Mutations in a nanobody designed against a secondary thiamine-phosphate synthase enzyme

The target was a secondary thiamine-phosphate synthase enzyme from Acidobacteriota.

Target sequence: MEHTTIRLETSCPTEFIDLTDRLASLVAMSGVRTGLLNVQSLHTTLGIIVNEHEPLLLADFATLLEKTAPRQASYRHDDTAVRTVNLTAGERVNGHAHCQALLLAPSACLNVVDGRLRLGQWQRVFVVELDGPRRREISVAIFGERAR

Starting nanobody, numbered sequentially along the chain: QVQLQESGGGLVAAGGSLRLSCAASGNIDSNYELGWYRQAPGKERELVASISYRRLETYADSVKGRFTISRDNAKNTVYLAMASLKPEDTAVYYCAAIRLVPLEGGAKLYEGPDYWGQGTQVTVSS

In silico complex, binder last:
């Protein structure tokens, strides 16, 4: 089993960050021939998706997230006069980001075949920042049989 | 190449304060996070605090609320204000420059510390 943490500094409130080439590199360095890669967000406002890397489509995703859980809507999570659980000093207003993250996966498990990530022609692996800019960590585990 | 020069270490009584400085020279740009690590005798070097060019801060749990990191981008200088010092804070403190690789769209991937200072001793007496 190989384990690595990917660390990022994100740059925008909503941001789609393609990590596919980095994950492929980690598989290559692992020496695993047949197995699995799991990529897992360590954050409740950072999601993981597998979809097409096409810039207009990414703009459509941002529009859908905003339409579904608007930044300007009222969220009970943001009411610090009422909420006492997990309250921290200086926290951002981010109820929208938690709600948007509910619609995304926290992780993706991908097959490793012939020493490579097994991805379809259009499949790219994104982390999706919903509350940026922030410091973010992503856990990657690779399991499987090595060449021998 | 990058050179890092720490200053401000010394001996201080428990409960006291110190301010560490680290001046970076050479090719430091917006793709470097600056930070402080420490190493006590017989222990591994551990992150204390770091700050990105955009001033995103990280602190070890053991120093939260007591230490404050700041950065002057014009001077390529990082500071660590240490308050309420405890004997367990005794260590050699190292400045580090942590490489970031820009990704498409502005996000940056951490690659790890590229450069280290020589260290400055902090000793907290009980």
């Amino acid at each position: 089993m190989e384990h690595t943490t990917i660390r990022l500094e994100t740059s925008c409130p909503t941001e789609f960050i393609d990590l596919t080439d980095r994950l492929a590199s980690l598989v290559a360095m692992s020496g695993v021939r047949t197995g699995l890669l799991n990529v897992q967000s360590l954050h409740t406002t950072l999601g993981i998706i597998v979809n097409e890397h096409e810039p207009l489509l990414l703009a459509d995703f941002a529009t859908l997230l905003e339409k579904t859980a608007p930044r300007q809507a009222s969220y009970r999570h943001d009411d610090t006069a009422v909420r006492t659980v997990n309250l921290t000093a200086g926290e951002r207003v981010n109820g929208h980001a938690h709600c948007q993250a509910l619609l995304l996966a926290p992780s993706a498990c991908l097959n490793v075949v012939d020493g490579r990530l097994r991805l379809g022609q259009w499949q790219r692996v994104f982390v999706v920042e919903l509350d940026g800019p922030r410091r973010r960590e992503i856990s990657v585990a690779i399991f499987g049989e090595r060449a021998r | 190449q990058v050179q890092l020069q720490e200053s401000g270490g010394g001996l201080v009584a428990a409960g006291g304060s110190l301010r560490l400085s680290c001046a970076a020279s050479g090719n430091i740009d917006s793709n470097y996070e600056l930070g402080w690590y420490r190493q006590a005798p017989g222990k591994e070097r551990e992150l204390v605090a770091s700050i990105s060019y955009r001033r995103l801060e990280t602190y070890a749990d053991s120093v939260k609320g007591r230490f404050t990191i700041s950065r002057d981008n014009a001077k390529n200088t990082v500071y660590l204000a240490m308050a309420s010092l405890k004997p367990e804070d005794t260590a050699v403190y190292y400045c580090a420059a942590i490489r970031l690789v820009p990704l498409e769209g502005g996000a940056k991937l951490y690659e790890g510390p590229d450069y280290w200072g020589q260290g400055t001793q902090v000793t907290v007496s009980s």

All structures and outcomes described here were predicted by computation, and none was tested in the laboratory.

The first design, Ser50Gln + Leu100Trp + Leu109Tyr + Tyr110Val, underperformed the starting nanobody in silico by a large margin. In CDR3, Trp100 spread across target residues 7 to 9 and Arg135, and Tyr109 hydrogen-bonded to target Arg22. However, Val110 no longer reached the target's Leu8, Glu9 or Arg135. In CDR2, position 50 lost its hydrogen bond to target Arg135, and Arg54 lost its salt bridge to target Glu9. The new bulk apparently did not compensate, although no single mutation could be blamed.

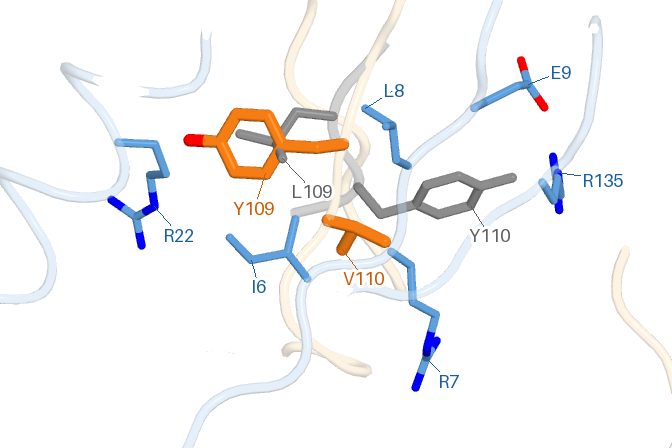
Tyr110Val and Leu109Tyr beside target Ile6, Arg7, Leu8, Glu9, Arg22 and Arg135, with old side chains in gray, new ones in orange and target residues in blue. Here and below, any dashes link polar atoms that lie close in one sampled model; only those that persist from model to model count as bonds in the text.

With Gly105His + Tyr110Phe, predicted binding was reduced. Both CDR3 positions kept their backbone hydrogen bonds, to target Ser11 and Arg7 respectively. Lacking the tyrosine hydroxyl, Phe110 could not hydrogen-bond to target Arg135, and its ring lay against Arg7 alone. Binder Thr58 also lost its packing against Arg135. These losses may have contributed, but a cost from His105 could not be excluded.

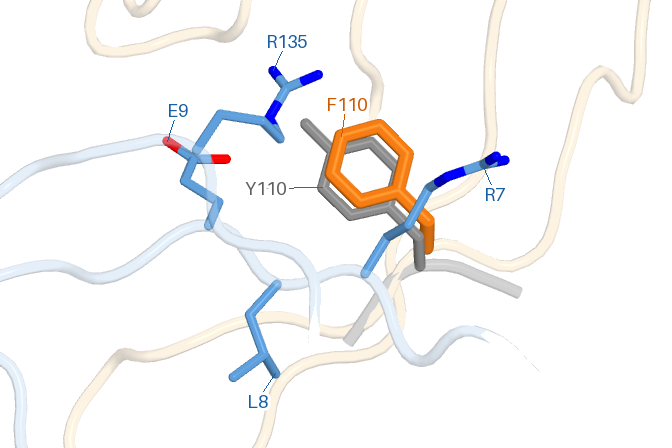
Tyr110Phe with target Arg7, Leu8, Glu9 and Arg135.

Glu104Asp + Lys108Ser + Leu109Ile + Glu111Leu greatly reduced predicted binding. The nanobody could no longer be placed reliably on the target. Its Lys108 had paired backbone to backbone with target Glu9, and Leu109 had rested on target Leu8, while the two glutamates had made little contact. Changing so much of CDR3 may have disturbed the shape needed for this pairing.

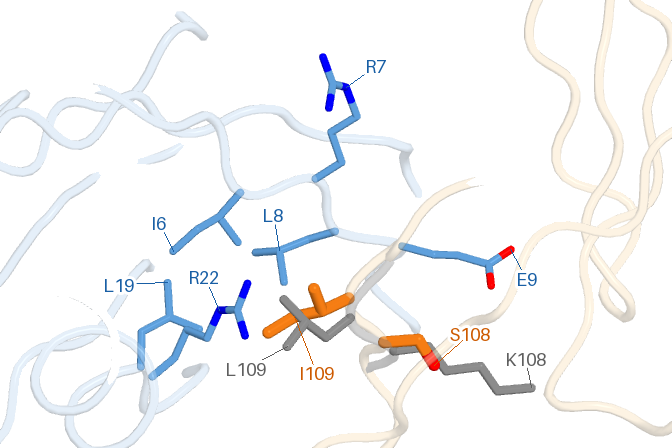
Leu109Ile and Lys108Ser near target Ile6, Arg7, Leu8, Glu9 and Arg22.

The single mutation Gly106Val strongly underperformed in silico. Binder Gly106 had only grazed target Ser11 and Glu15, yet with valine no dependable complex was predicted. Its neighbours Gly105 and Ala107 both hydrogen-bonded to the target through their backbones. Glycine can adopt backbone angles that are unfavourable for other residues, so it probably allowed the turn that positioned them.

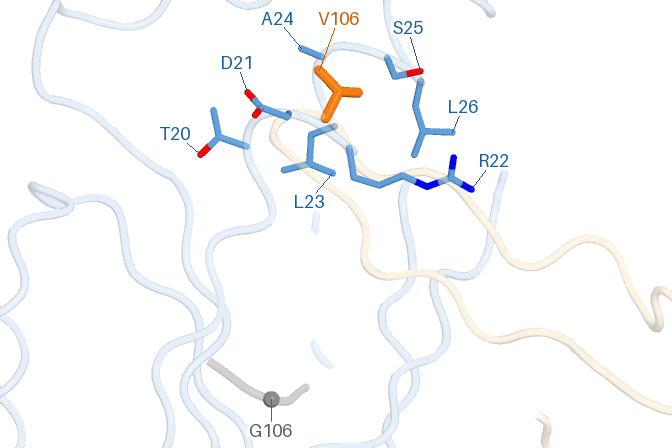
Gly106Val laid onto the earlier design's pose, with target residues Thr20 to Leu26.

For Leu109Ile + Glu111Gly, predicted binding was also much reduced. The binding mode became uncertain, leaving no new contacts to interpret. Binder Leu109 had lain against target Leu8, whereas Glu111 had no stable partner. A glycine there might have loosened CDR3, but its effect could not be separated from that of the isoleucine.

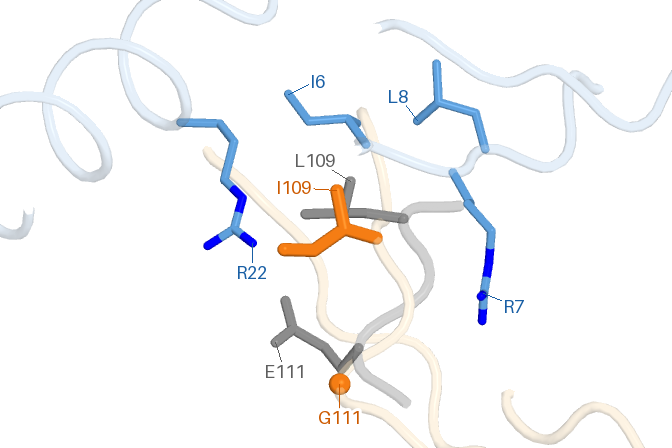
Leu109Ile and Glu111Gly laid onto the earlier design's pose, near target Ile6, Arg7, Leu8 and Arg22.

Ser50Asp + Thr58Ser + Gly106Tyr + Tyr110Phe underperformed by a wide margin in silico, with no well-defined complex. Binder Ser50, Thr58 and Tyr110 had each hydrogen-bonded to target Arg135. Aspartate could in principle pair with that arginine, but the design also replaced Gly106, which may have been enough to unsettle the loop.

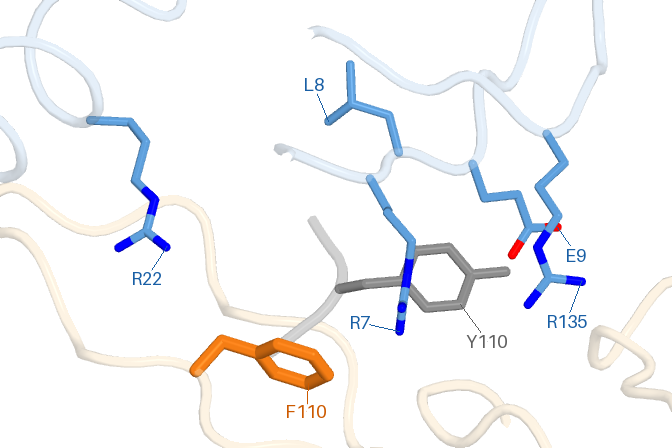
Tyr110Phe laid onto the earlier design's pose, with target Arg7, Leu8, Glu9, Arg22 and Arg135.

Leu100Met improved predicted binding and gave the best design so far. Like leucine, the methionine at this CDR3 position only brushed target Glu9, and binder Tyr110 lost its packing against that residue. The contacts therefore did not explain the gain. A flexible, unbranched side chain may simply have fitted the loop more easily.

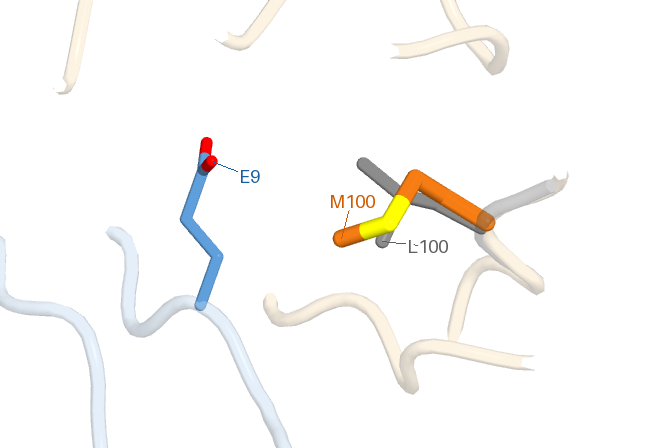
Leu100Met beside target Glu9.

Added to the Met100 design, Gly106Tyr + Leu109Phe sharply reduced predicted binding. No reliable placement on the target was found. Aromatic rings replaced both the loop glycine near target Ser11 and Glu15 and the leucine on target Leu8. The outcome was consistent with a need for Gly106 and said little about phenylalanine itself.

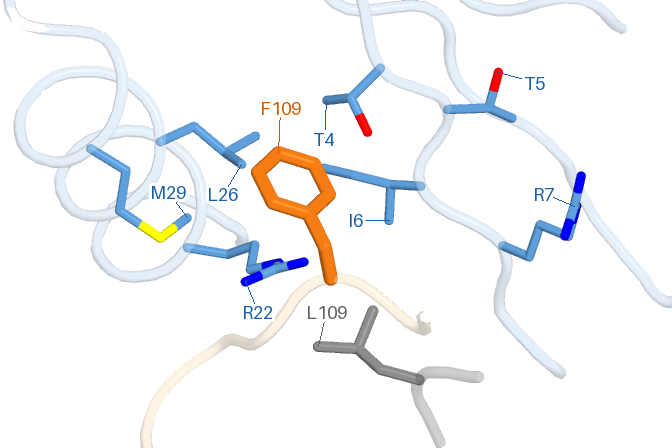
Leu109Phe laid onto the earlier design's pose, near target Thr4, Ile6, Arg7, Arg22, Leu26 and Met29.

Leu56Asn + Gly106Arg heavily underperformed the best design so far in silico, and the nanobody's position was again unresolved. In CDR2, Leu56 had covered target Glu9, Pro133, Arg134 and Arg135, with a backbone hydrogen bond to the last. Polar asparagine would be less suited to the proline ring and the aliphatic stems of these side chains, but losing Gly106 was an equally plausible cause.

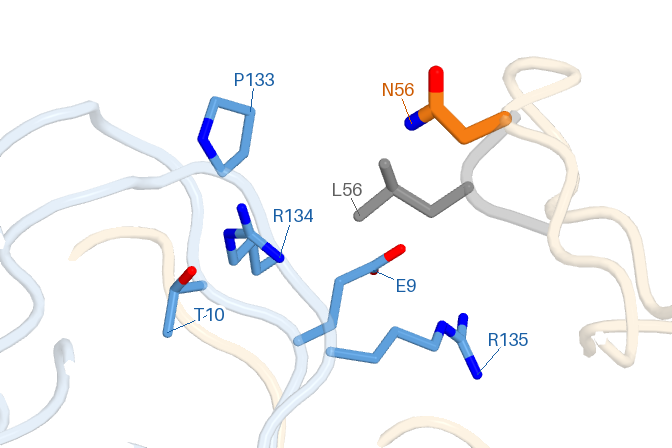
Leu56Asn with target Glu9, Thr10, Pro133, Arg134 and Arg135.

Glu33Asp + Tyr110Ile outperformed the Met100 design in silico and was carried forward. In CDR1, the shorter Asp33 kept the salt bridge to target Arg135, though it remained close to the like-charged target Glu9. In the parent, Tyr110 had packed only against target Arg7. Ile110 retained that contact and the backbone pairing while also reaching target Leu8, as suits a hydrophobic residue that favours extended strands. Binder Arg54 gained a hydrogen bond to the backbone of target Ser11, and Met100 settled against Glu9, although Thr58 lost its bond to Arg135. Neither mutation could be credited separately.

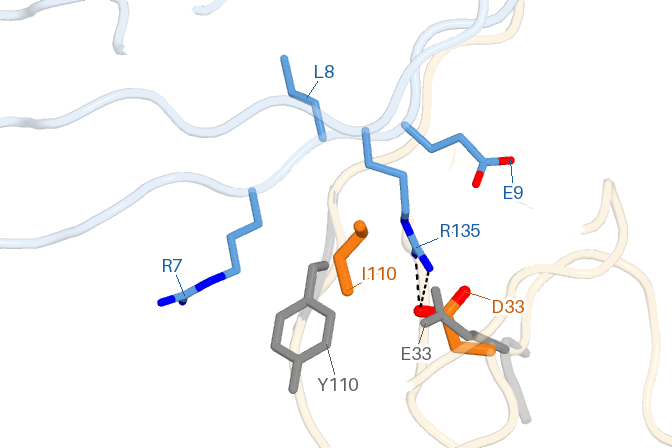
Tyr110Ile and Glu33Asp with target Arg7, Leu8, Glu9 and Arg135.

Predicted binding was reduced by Asp33Asn + Arg54Lys + Leu56Thr + Thr58Asn. Neutral Asn33 hydrogen-bonded to target Glu9 but gave up the salt bridge to Arg135, against which Asn58 now rested. Lys54 and Thr56 made no lasting contact, leaving the target's Ser11, Pro133 and Arg134 without these partners, and binder Ser52 lost its bond to Glu9. Relieving the charge repulsion did not appear to offset the weaker CDR2 contacts.

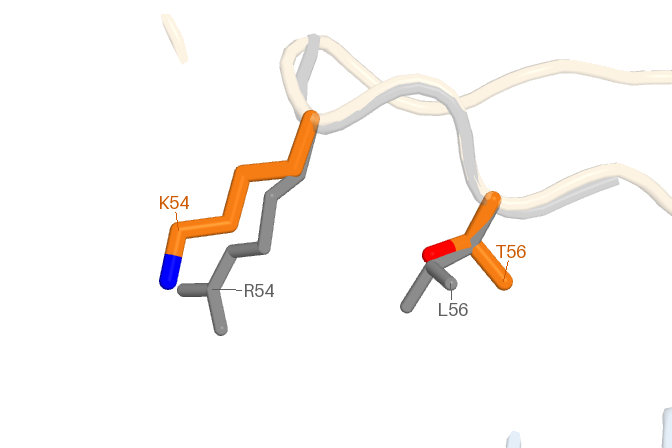
Leu56Thr and Arg54Lys with the old binder laid onto the new pose, where no target residue was close enough to be drawn.

Ser52His + Arg54Ser greatly underperformed the best design so far in silico. Binder Ser52 had hydrogen-bonded to target Glu9, and Arg54 had reached target Ser11 and Pro133, but neither replacement engaged the target steadily. Nearby Leu56 also lost contacts with target residues 133 to 135. Histidine may have been too bulky for the serine's place, and serine too short for the arginine's.

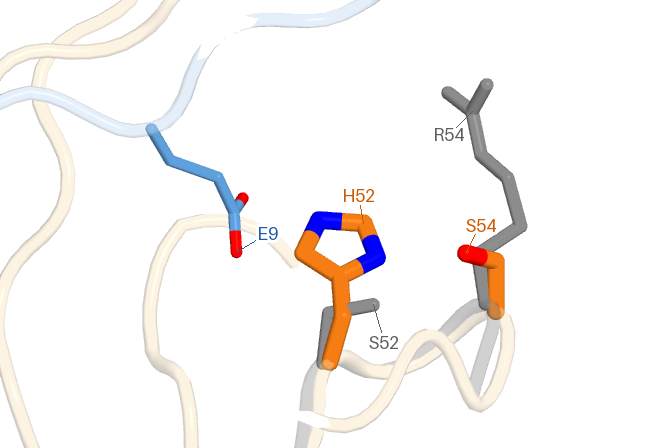
Arg54Ser and Ser52His near target Glu9, with the old binder laid onto the new pose.

With Leu56Phe + Ala107Gly, predicted binding fell steeply. Phe56 covered the same target residues as leucine but lost the backbone hydrogen bond to Arg135. Gly107 kept its backbone bond to target Glu15 but, without a methyl group, no longer touched Ile17. The bonds from binder Arg54 and Gly105 to target Ser11 disappeared, as did a salt bridge between binder Glu111 and target Arg22. Either the larger ring or a more flexible CDR3 could have shifted the fit.

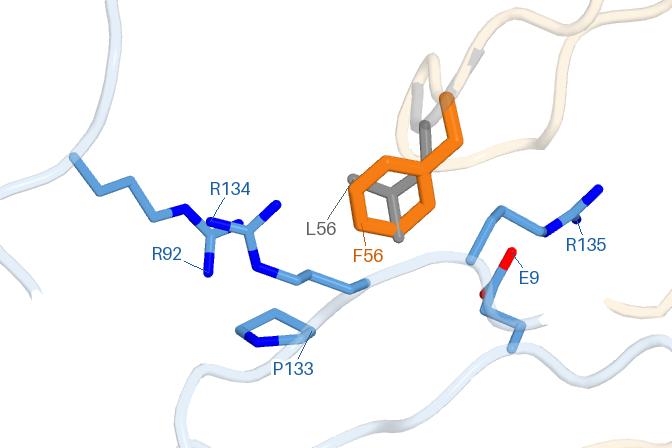
Leu56Phe with target Glu9, Arg92, Pro133, Arg134 and Arg135.

Ser52Asn + Lys108Pro strongly reduced predicted binding and yielded no trustworthy complex. Both binder positions had hydrogen-bonded to target Glu9, Lys108 through its backbone. Proline lacks an amide hydrogen and restricts the chain, so it probably disrupted that pairing, although Asn52 may also have contributed.

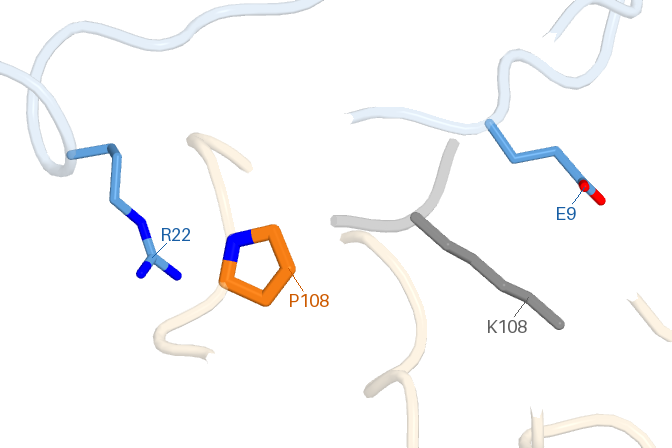
Lys108Pro laid onto the earlier design's pose, with target Glu9 and Arg22.

Leu109Ile alone left predicted binding essentially unchanged and was not retained at this step. The isoleucine kept the contact with target Leu8 and also reached Arg22 on the target helix. Either aliphatic side chain thus seemed acceptable, suggesting that the earlier losses in designs containing Ile109 arose from the accompanying mutations.

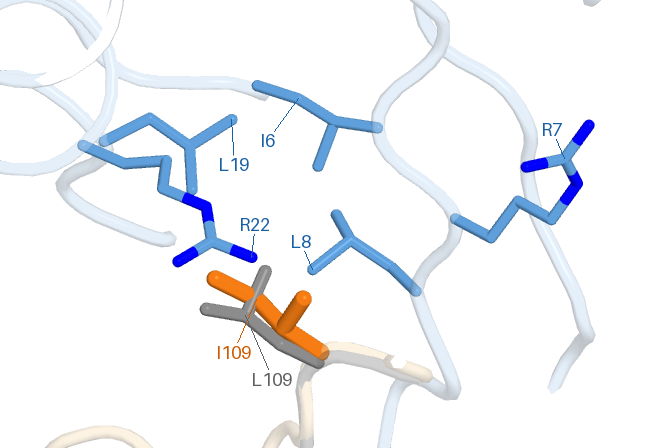
Leu109Ile among target Ile6, Arg7, Leu8, Leu19 and Arg22.

Lys108Leu + Ile110Tyr markedly underperformed in silico. CDR3 left its pairing with target Arg7 and Glu9 for another stretch of the target. Leu108 formed backbone bonds with target Thr14 and Phe16, while Tyr110 bonded to Phe16 and lay against Ile17. Since tyrosine had supported the original pairing in earlier designs, the loss of Lys108 was the likelier cause, though it was not tested alone.

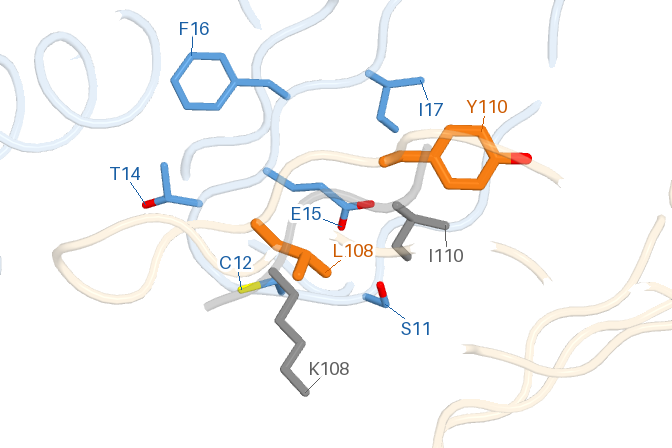
Ile110Tyr and Lys108Leu near target Cys12, Thr14, Glu15, Phe16 and Ile17, with the old binder laid onto the new pose.

Ser30Glu + Ile98Ser + Leu109Ile + Gly112Pro improved predicted binding and became the best design so far. Ile109 moved from target Leu8 to Ile6 and Arg22, while binder positions 30, 98 and 112 made no steady target contact before or after. Binder Ser50 and Thr58 regained hydrogen bonds to target Arg135, and Asp33 no longer lay close to target Glu9. Packing of binder Leu56 against Arg134 and of Ile110 against Leu8 was lost. Because Leu109Ile alone had been neutral, the other mutations probably helped indirectly, perhaps by shaping the loops.

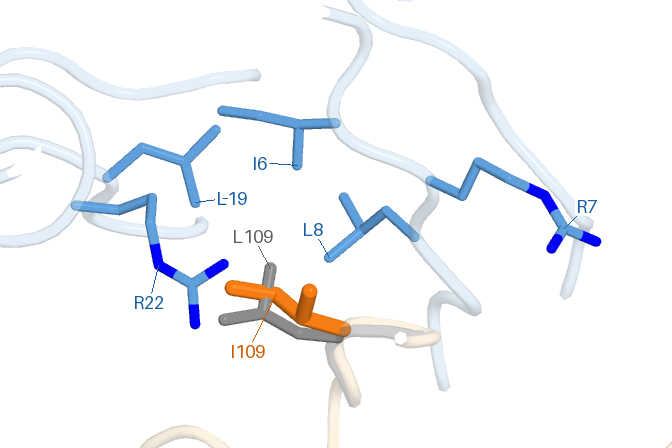
Leu109Ile with target Ile6, Arg7, Leu8, Leu19 and Arg22.

Ser50Asn + Ile51Gln + Gly106Pro + Glu111Asp reduced predicted binding greatly, and no convincing complex remained. Binder Ser50 had hydrogen-bonded to target Arg135, which Ile51 only skimmed, and Glu111 had formed a salt bridge with target Arg22. The shorter aspartate might not have spanned that gap, but replacing Gly106 with rigid proline could itself have accounted for the outcome.

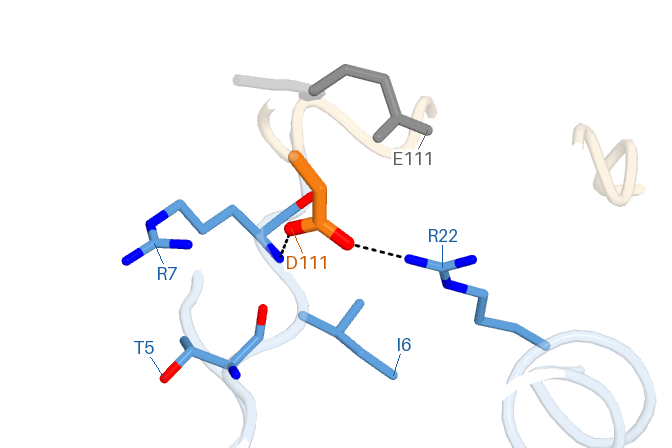
Glu111Asp near target Thr5, Ile6, Arg7 and Arg22.

The best design overall carried Ser30Glu + Glu33Asp + Ile98Ser + Leu100Met + Leu109Ile + Tyr110Ile + Gly112Pro. It far outperformed the starting nanobody in silico, and its interface was predicted with confidence.

Final sequence: QVQLQESGGGLVAAGGSLRLSCAASGNIDENYDLGWYRQAPGKERELVASISYRRLETYADSVKGRFTISRDNAKNTVYLAMASLKPEDTAVYYCAASRMVPLEGGAKIIEPPDYWGQGTQVTVSS

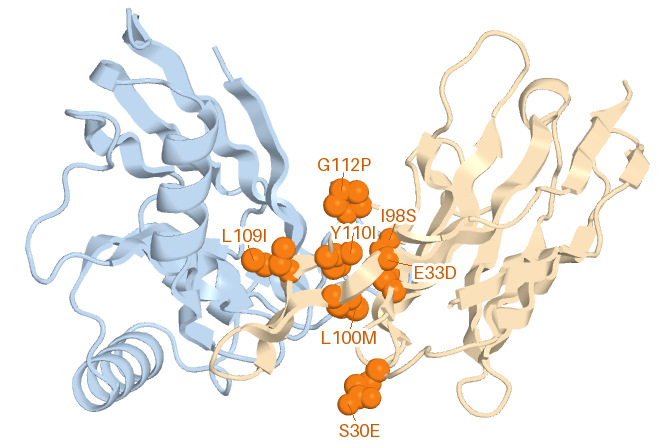
The whole final complex, with the target in pale blue, the binder in pale orange and side chains that differ from the start as orange spheres.

Taken together, the predictions favoured a CDR3 that paired with the target's strand, through backbone bonds from binder Lys108 to Glu9 and from Ile110 to Arg7. The preceding turn was best left as Gly105, Gly106 and Ala107, meeting target Ser11, Glu15 and Ile17. Medium-sized hydrophobic side chains suited binder positions 100, 109 and 110, with methionine against target Glu9, leucine or isoleucine on the surface formed by Ile6, Leu8 and Arg22, and isoleucine against Arg7 and Arg135. Binder Glu111 supplied a charged partner for target Arg22.

Around target Arg135, the predictions favoured an acidic residue at binder position 33 and small hydroxyl side chains at 50 and 58. They also favoured Ser52 as a partner for target Glu9, with the long Arg54 and aliphatic Leu56 covering target Pro133. The clearest change to avoid was replacing Gly106, as every design that did so had much weaker predicted binding. Replacing Lys108 or Glu111, enlarging Ser50 or Ser52, and shortening Arg54 or Leu56 were also disfavoured, although these were tested only alongside other mutations.